Side-chain swaps in a minibinder against a bacterial HEPN domain-containing protein

The binder covered a largely helical face of the target, a bacterial HEPN domain-containing protein, together with loops bordering that face. Charged and polar side chains were mixed there with nonpolar ones, and the 83-residue binder met them mainly through its strands and loops. All structures were computed, and every binding outcome was predicted from a modeled interface rather than measured.

Target sequence: MKKQAKAWLNSARDDLGVVEEIINRDDLTHMVAFHCQQAVEKSFKAVLEEYEQAVPRVHDLITLRHQIEKYIRLEVESDLLNQLNELYIDARYPSDFGLLPGGKPPKELAQKMHHLARKICETIEQS

Starting binder sequence: QLYTYDIYVYEDEFEADELALLREYAREIREELGDDVEIYAAKWRPLWGADDDEGAIYLNIYVYRPDEDGDLDLIARFRVRIQ

Backbone model:
């Protein structure tokens, strides 16, 4: 694995490390989602760094998933991935109704996002 | 599962009428923004949220244009409620 691809994965692991420190906080579930999205984005970019000449300035997980498909077979729950992606977008681009108009995600959903992000990172590390 | 004629999607995640709607959006997007765009989409069923999102289905559409270096610039984003 290229040195820069490994650097993307190490950075993804740092985001997962933050999640693990706050996963039991009911009041920080939106930060769990944020760092899980970052971990997944960086894991996808590690794949692109390994197999392509440059990593694109793409941040959405939908587009990145399509771009990595030719290099790695990844089984992912699409509704969960899409929910993670939409929470990140809403946090970065607040609507006129404020940040997170439905409130913070439930703790059980944040835990599912953590499991998804960890599994994606592990699958890519071992590929 | 990658659909590359008009729009990048995982086709097995959509009903036929939803795919037809996406193709119409892709056509309209290209009429307005040019034929050189790359369009990515996903169907999204919110897993939680405000009460008015209960049972909702959205089409999330991402429109990118390659720049002169071949990188992708996000030039439009749409979240379209279809249910």

Each mutant was built on and compared with the parent sequence, meaning the best design so far. All swaps were in the binder, and target residues are identified as such.

1. Y10D and W44F were introduced together. Y10, in a loop, had lain against target R65, H66 and E69, with hydrogen bonds to E69 and the R65 backbone. W44, on strand 3, had covered target N82, Q83 and E86. The predicted effect on binding was unfavorable. F44 kept the same partners, but D10 only grazed the target, and the binder shifted, drawing its Y8 and Y40 off target H66. A short acidic side chain was probably a poor substitute for the ring at position 10.

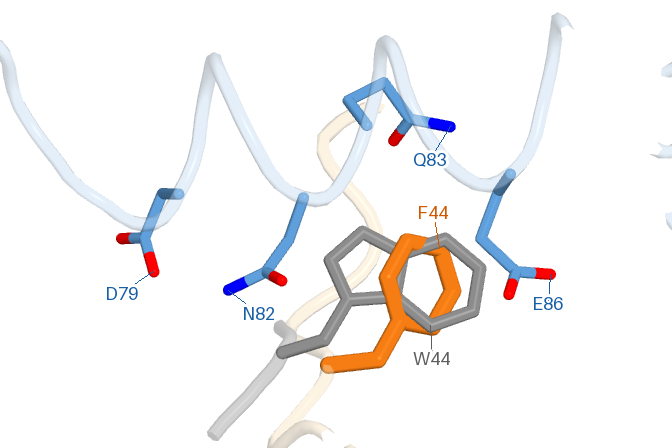
W44F near target D79, N82, Q83 and E86, with the old side chain in gray, the new one in orange and target residues in blue. Only one of the repeated predictions is pictured each time, with dashes for its possible hydrogen bonds; the discussion ignores those that don't recur across predictions.

2. L2V shortened a strand 1 residue touching target H66, while Y64R replaced a strand 4 ring that rested on target V58 and T63 and hydrogen-bonded to D60. Predicted affinity stood below that of the parent sequence. V2 had no lasting contact. R64 formed a salt bridge with target D60 and a hydrogen bond with T63, but no longer covered V58, and binder L47 lost its backbone bond to target Q83. The new charge pair may not have repaid the lost packing.

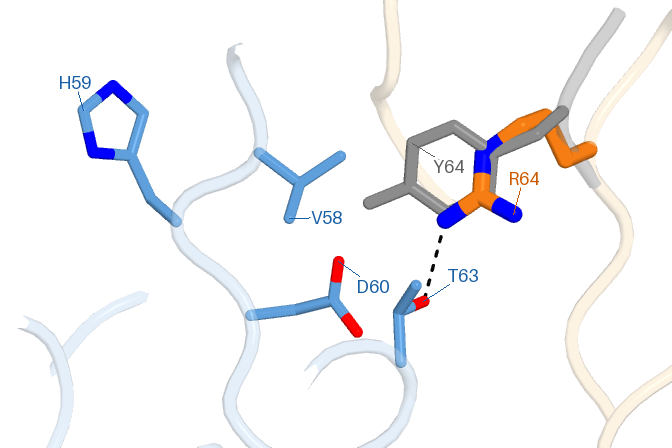
Y64R beside target V58, H59, D60 and T63.

3. Y40R and K43E both altered strand 3, where Y40 had leaned on target T63 and H66 and the K43 backbone had bonded to target N82. The computed outcome, relative to the parent sequence, was a large loss. No reliable binding arrangement emerged. Arginine may have fitted poorly where a ring had lain, although the charge reversal at position 43 could also have mattered.

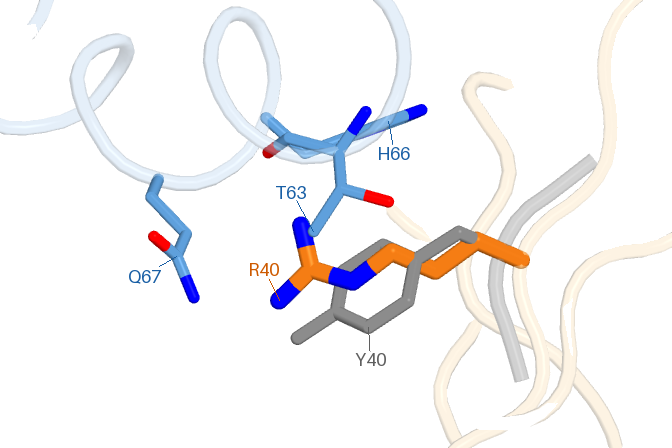
Y40R, overlaid on the parent pose, with target T63, H66 and Q67.

4. This mutant combined Y8F, D67E and L72E. Y8, on strand 2, had touched target H66; D67, on strand 4, had paired with target R57; and L72, on strand 5, had contacted target V58. The effect on binding was predicted to be strongly unfavorable, and the binder could not be placed with confidence. A carboxylate against nonpolar V58 was one plausible cause, though it was not tested alone.

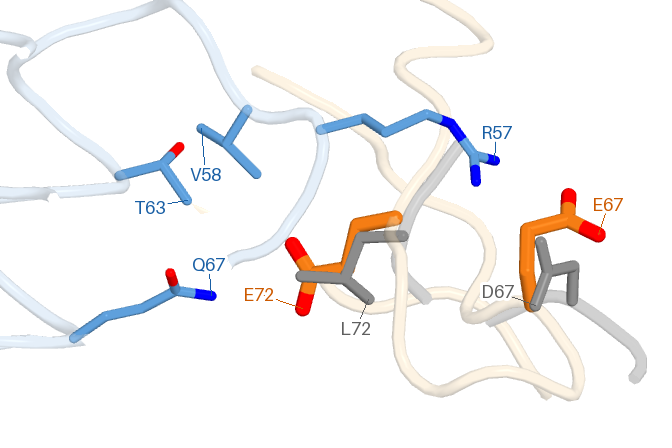
L72E and D67E, overlaid on the parent pose, with target R57, V58, T63 and Q67.

5. D71Y, L72V and R79A all lay on strand 5. D71 had touched target P56 and held R57 by a salt bridge and a hydrogen bond to its backbone. L72 had met target V58, and R79 had formed salt bridges with target E86 and D90. Modeled affinity fell far below that of the parent sequence. Y71 settled on target V58, V72 merely brushed R57, and A79 made no stable contact. Losing the acidic partner of target R57 at position 71 may have contributed.

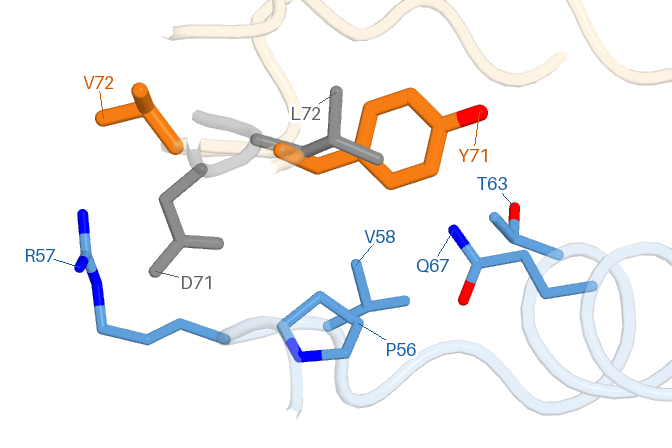
D71Y and L72V near target P56, R57, V58, T63 and Q67.

6. Y8F was paired with R77K, changing residues that had contacted target H66 and I89, respectively. Against the parent sequence, the predicted outcome was a heavy loss. The model found no dependable pose. Both swaps were conservative, removing a hydroxyl at one site and keeping a positive charge at the other, and the original contacts did not explain so large an effect.

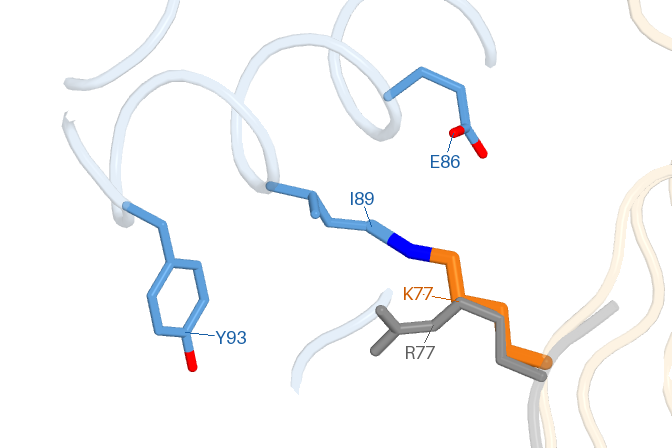
R77K beside target E86, I89 and Y93.

7. V9S changed a strand 2 residue that only skimmed target H66, and W44R replaced the indole lying across target N82, Q83 and E86. The computed effect on binding was markedly unfavorable. The pose was uncertain. Arginine could in principle have paired with target E86, but it lacked the broad, rigid face of tryptophan. Serine, which favors strands less than valine does, might also have weakened the binder's sheet.

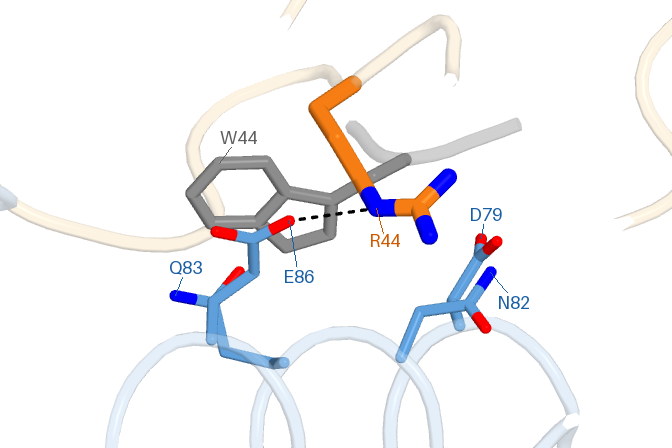
W44R with target D79, N82, Q83 and E86.

8. E13S and D73Q each removed a negative charge. E13, in a loop, had formed a salt bridge with target R65 and a hydrogen bond with S78, while D73, on strand 5, had paired with target R57. Predicted affinity stood far below that of the parent sequence. No convincing complex was obtained. Serine was probably too short, as well as uncharged, to take over the role of E13, though the two swaps could not be separated.

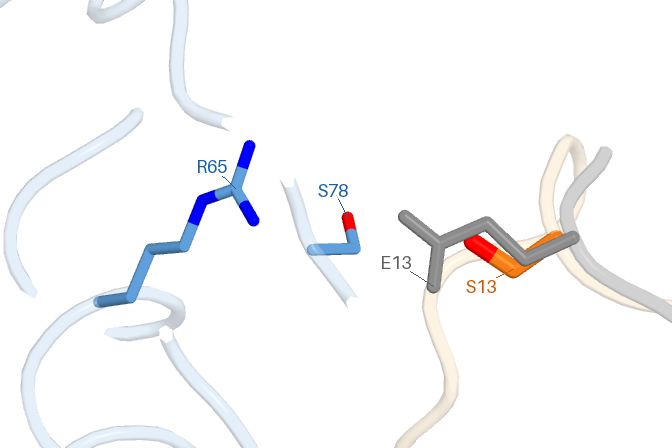
E13S near target R65 and S78.

9. A42L, L47E and D73W were made together. A42, on strand 3, had sat against target I62, and D73 had paired with target R57. L47, in a loop, had nestled among target D79, L80, Q83 and L109, with its backbone bonded to Q83. The modeled outcome was a large loss relative to the parent sequence, with no trustworthy pose. Glutamate likely clashed in character with the target's leucines and acidic D79, and L42 may have been too bulky.

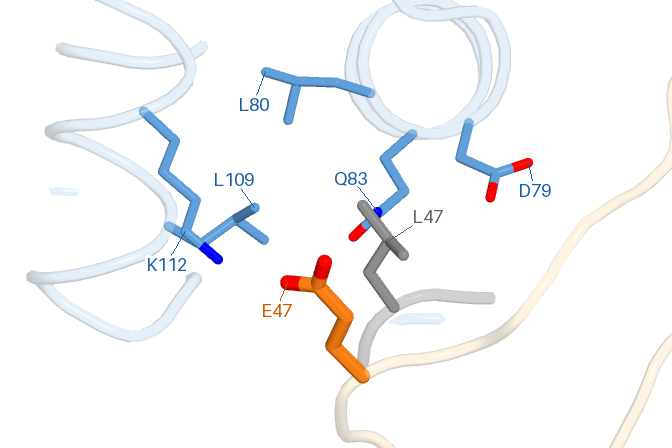
L47E among target D79, L80, Q83, L109 and K112.

10. Y10D and W44F were tried again, now with R23Y. Y10 had covered target R65, H66 and E69, W44 had covered target N82, Q83 and E86, and R23, in helix 1, had made no lasting contact. The predicted effect on binding was strongly unfavorable. In a shifted pose, D10 paired with target R65 and touched I62, and F44 additionally reached target L100, but binder Y8 and Y40 again left target H66. Y23 stayed off the target, so its contacts did not explain why this mutant fared worse than the first.

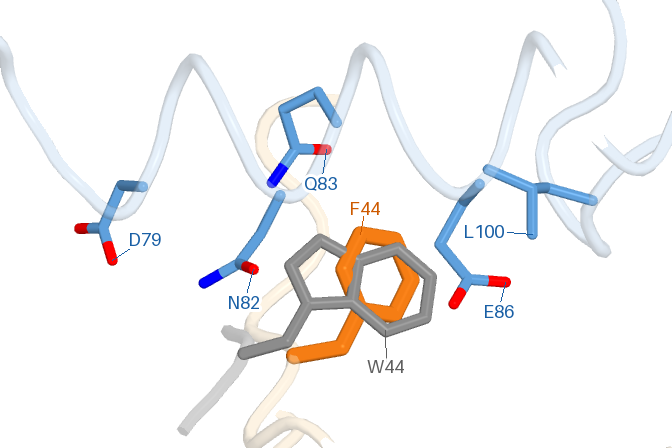
W44F alongside target D79, N82, Q83, E86 and L100.

11. L2I and R79Y replaced the leucine touching target H66 and the arginine bridging target E86 and D90. Computed affinity stood below that of the parent sequence. I2 made no steady contact. Y79 hydrogen-bonded to target E86 and lay against E86 and F97, while binder W44 lost its packing on target Q83. The new ring may have disturbed the neighboring interface, but neither swap was isolated.

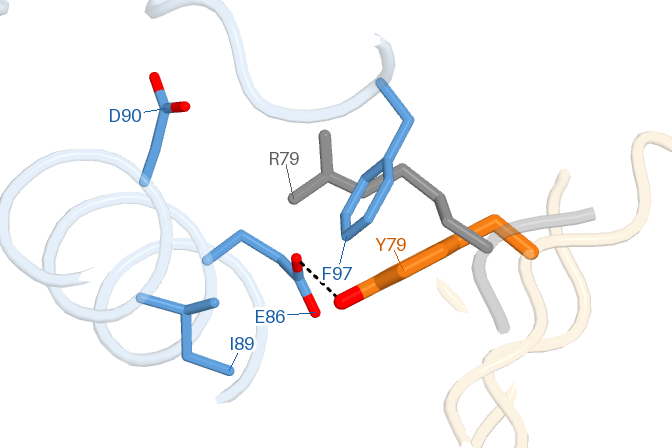
R79Y with target E86, I89, D90 and F97.

12. Q1S changed the N-terminal residue, which had no regular contact, and Y10F removed the hydroxyl from the ring lying on target R65, H66 and E69. The predicted outcome against the parent sequence was a gain. F10 kept that packing without the hydrogen bonds, and S1 bonded to target H66 and E69, while binder L2 left target H66. The ring therefore seemed to matter more than its hydroxyl, although either swap could have supplied the gain. This mutant became the parent sequence.

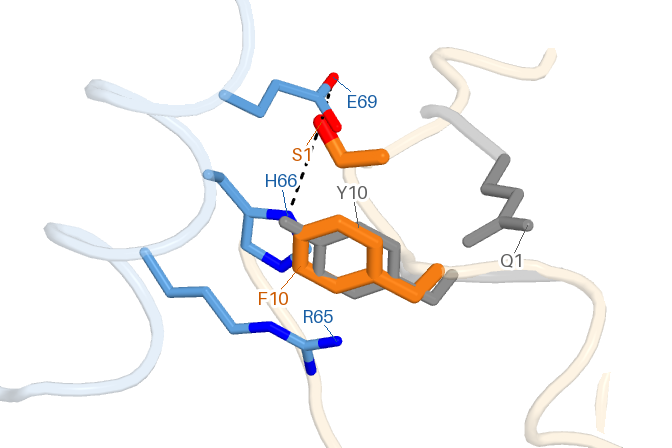
Y10F and Q1S beside target R65, H66 and E69.

13. L2Y enlarged a residue that now only grazed target E69, and Y40L replaced the ring on target T63 and H66. The modeled effect on binding was strongly unfavorable. The binder had no well-defined placement. Together with the earlier Y40R mutant, this suggested that position 40 needed a flat aromatic surface, though a second swap accompanied it each time.

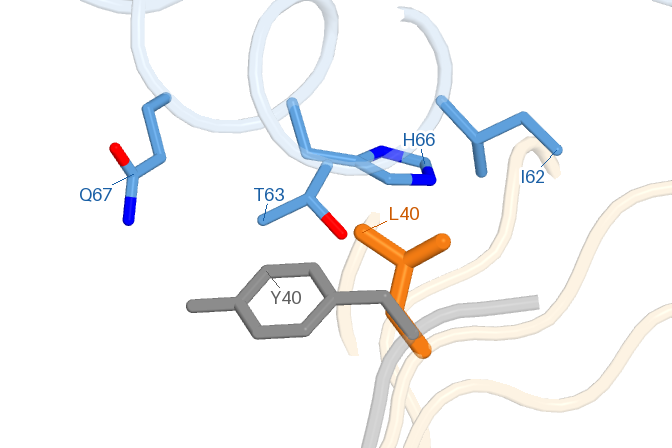
Y40L, overlaid on the parent pose, with target I62, T63, H66 and Q67.

14. F10Y restored the tyrosine over target R65, H66 and E69, alongside L47H and Y62H. L47 had contacted target D79, L80, Q83 and L109. Binder Y62, on strand 4, had rested on target D60 and I62 and hydrogen-bonded to N85 and E86. Expected affinity dropped far below that of the parent sequence, and no pose was credible. Since Y10 had been compatible with a defined pose before, the histidines were the likelier cause, being more polar than leucine and shorter than tyrosine.

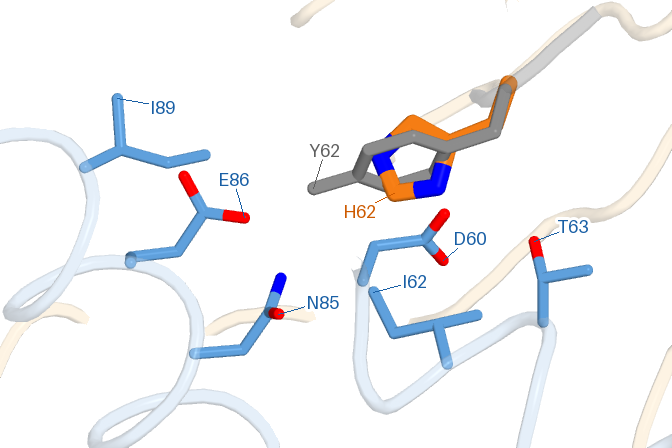
Y62H, overlaid on the parent pose, with target D60, I62, T63, N85, E86 and I89.

15. P46K, D73L and R79T were combined. P46, on strand 3, had just brushed target Q83, while D73 had formed a salt bridge with target R57, and R79 with target E86 and D90. Compared with the parent sequence, the computed outcome was a gain. K46 remained peripheral, and L73 and T79 made no stable contacts. The backbones of binder R45 and W48 gained hydrogen bonds to target D79 and Q83, respectively, while that of K43 lost its bond to target N82. Removing proline may have let this segment settle better, and the lost salt bridges appeared dispensable here. All three swaps were carried into the new parent sequence.

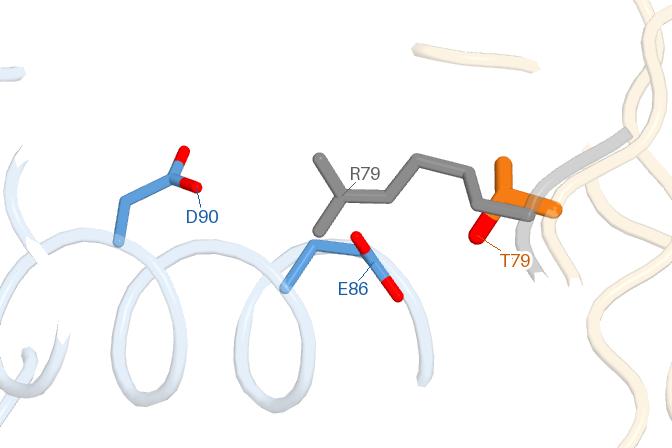
R79T near target E86 and D90.

16. S1A changed a residue that by now scarcely reached target E69, and F10V replaced the ring on target R65, H66 and E69. The predicted effect on binding was strongly unfavorable. A1 grazed the target much as serine had, whereas V10 retained contact only with H66. As with aspartate earlier, a small side chain at position 10 apparently could not span this patch.

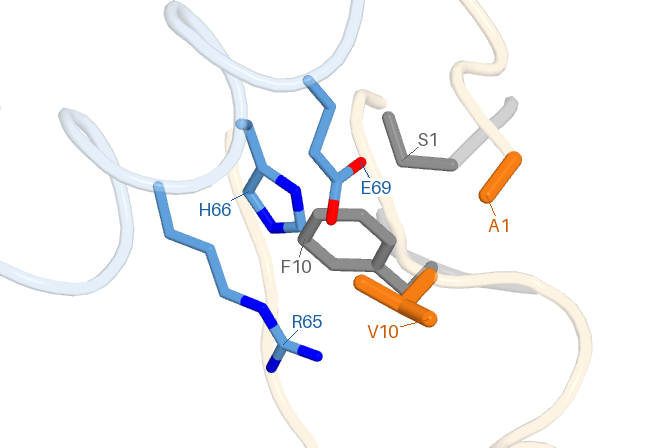
F10V and S1A with target R65, H66 and E69.

17. W44N replaced the indole on target N82, Q83 and E86, and N60K replaced a strand 4 residue hydrogen-bonded to target E86. Modeled affinity stood far below that of the parent sequence. K60 formed a salt bridge with target E86, but N44 touched only N82. The recently gained backbone bonds from binder R45 and W48 disappeared, although that from K43 returned. The large ring had probably both covered the target and positioned the residues following it.

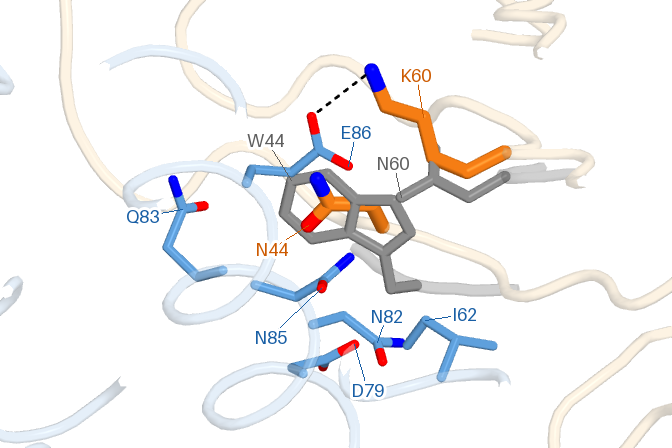
W44N and N60K near target I62, D79, N82, Q83, N85 and E86.

18. E13H replaced the glutamate holding target R65 and S78, and R45H replaced the strand 3 arginine that bound target D79 through its backbone and a salt bridge. The predicted outcome against the parent sequence was a large loss. H13 had no persistent contact, although binder E11 picked up target S78. H45 still touched and hydrogen-bonded to target D79, but without the salt bridge. Mostly neutral histidine was likely a poor replacement for one or both charges.

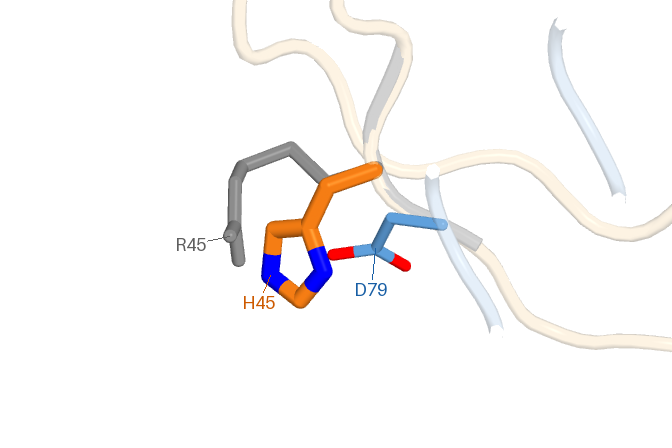
R45H beside target D79.

The best design overall was mutant 15, carrying Q1S, Y10F, P46K, D73L and R79T. Its interface was modeled with confidence, and it was predicted to bind far better than the starting design.

Final binder sequence: SLYTYDIYVFEDEFEADELALLREYAREIREELGDDVEIYAAKWRKLWGADDDEGAIYLNIYVYRPDEDGDLLLIARFTVRIQ

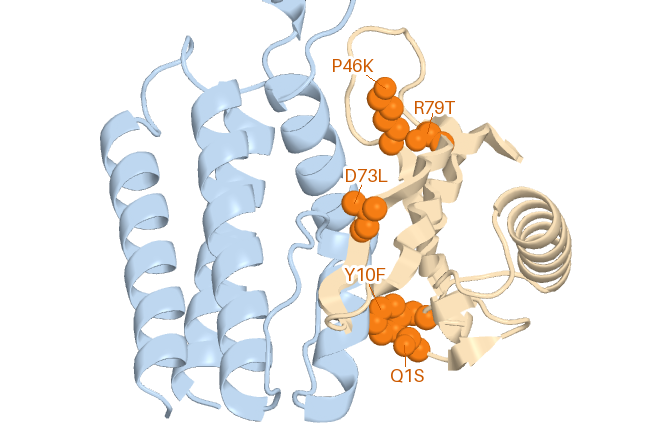
The whole final complex, with the target in pale blue, the binder in pale orange and side chains that differ from the start as orange spheres.

Because every mutant carried several swaps, the preferences of individual positions remained inferences. The predictions favored broad aromatic cover of the target's helices: binder F10, Y8 and Y40 around target H66, W44 across target N82, Q83 and E86, and Y62 and Y64 around target D60. Nonpolar contacts completed the surface, with binder A42 on target I62, L47 by target L80, L72 on target V58, and W48 against target L87, L109 and the G103–P106 loop. The favored designs also kept binder R77 on target I89 and N60 bonded to target E86.

Among charge pairs, the predictions favored acids at binder positions 13 and 71, facing target R65 and R57, and arginine at 45, facing target D79. The salt bridges from positions 73 and 79 could be given up, and the best design lacked proline at 46. The changes to avoid, according to the predictions, were small or charged replacements for the interface rings and polar side chains at 47 or 72. No mutant that traded a ring for a new salt bridge was predicted to bind better.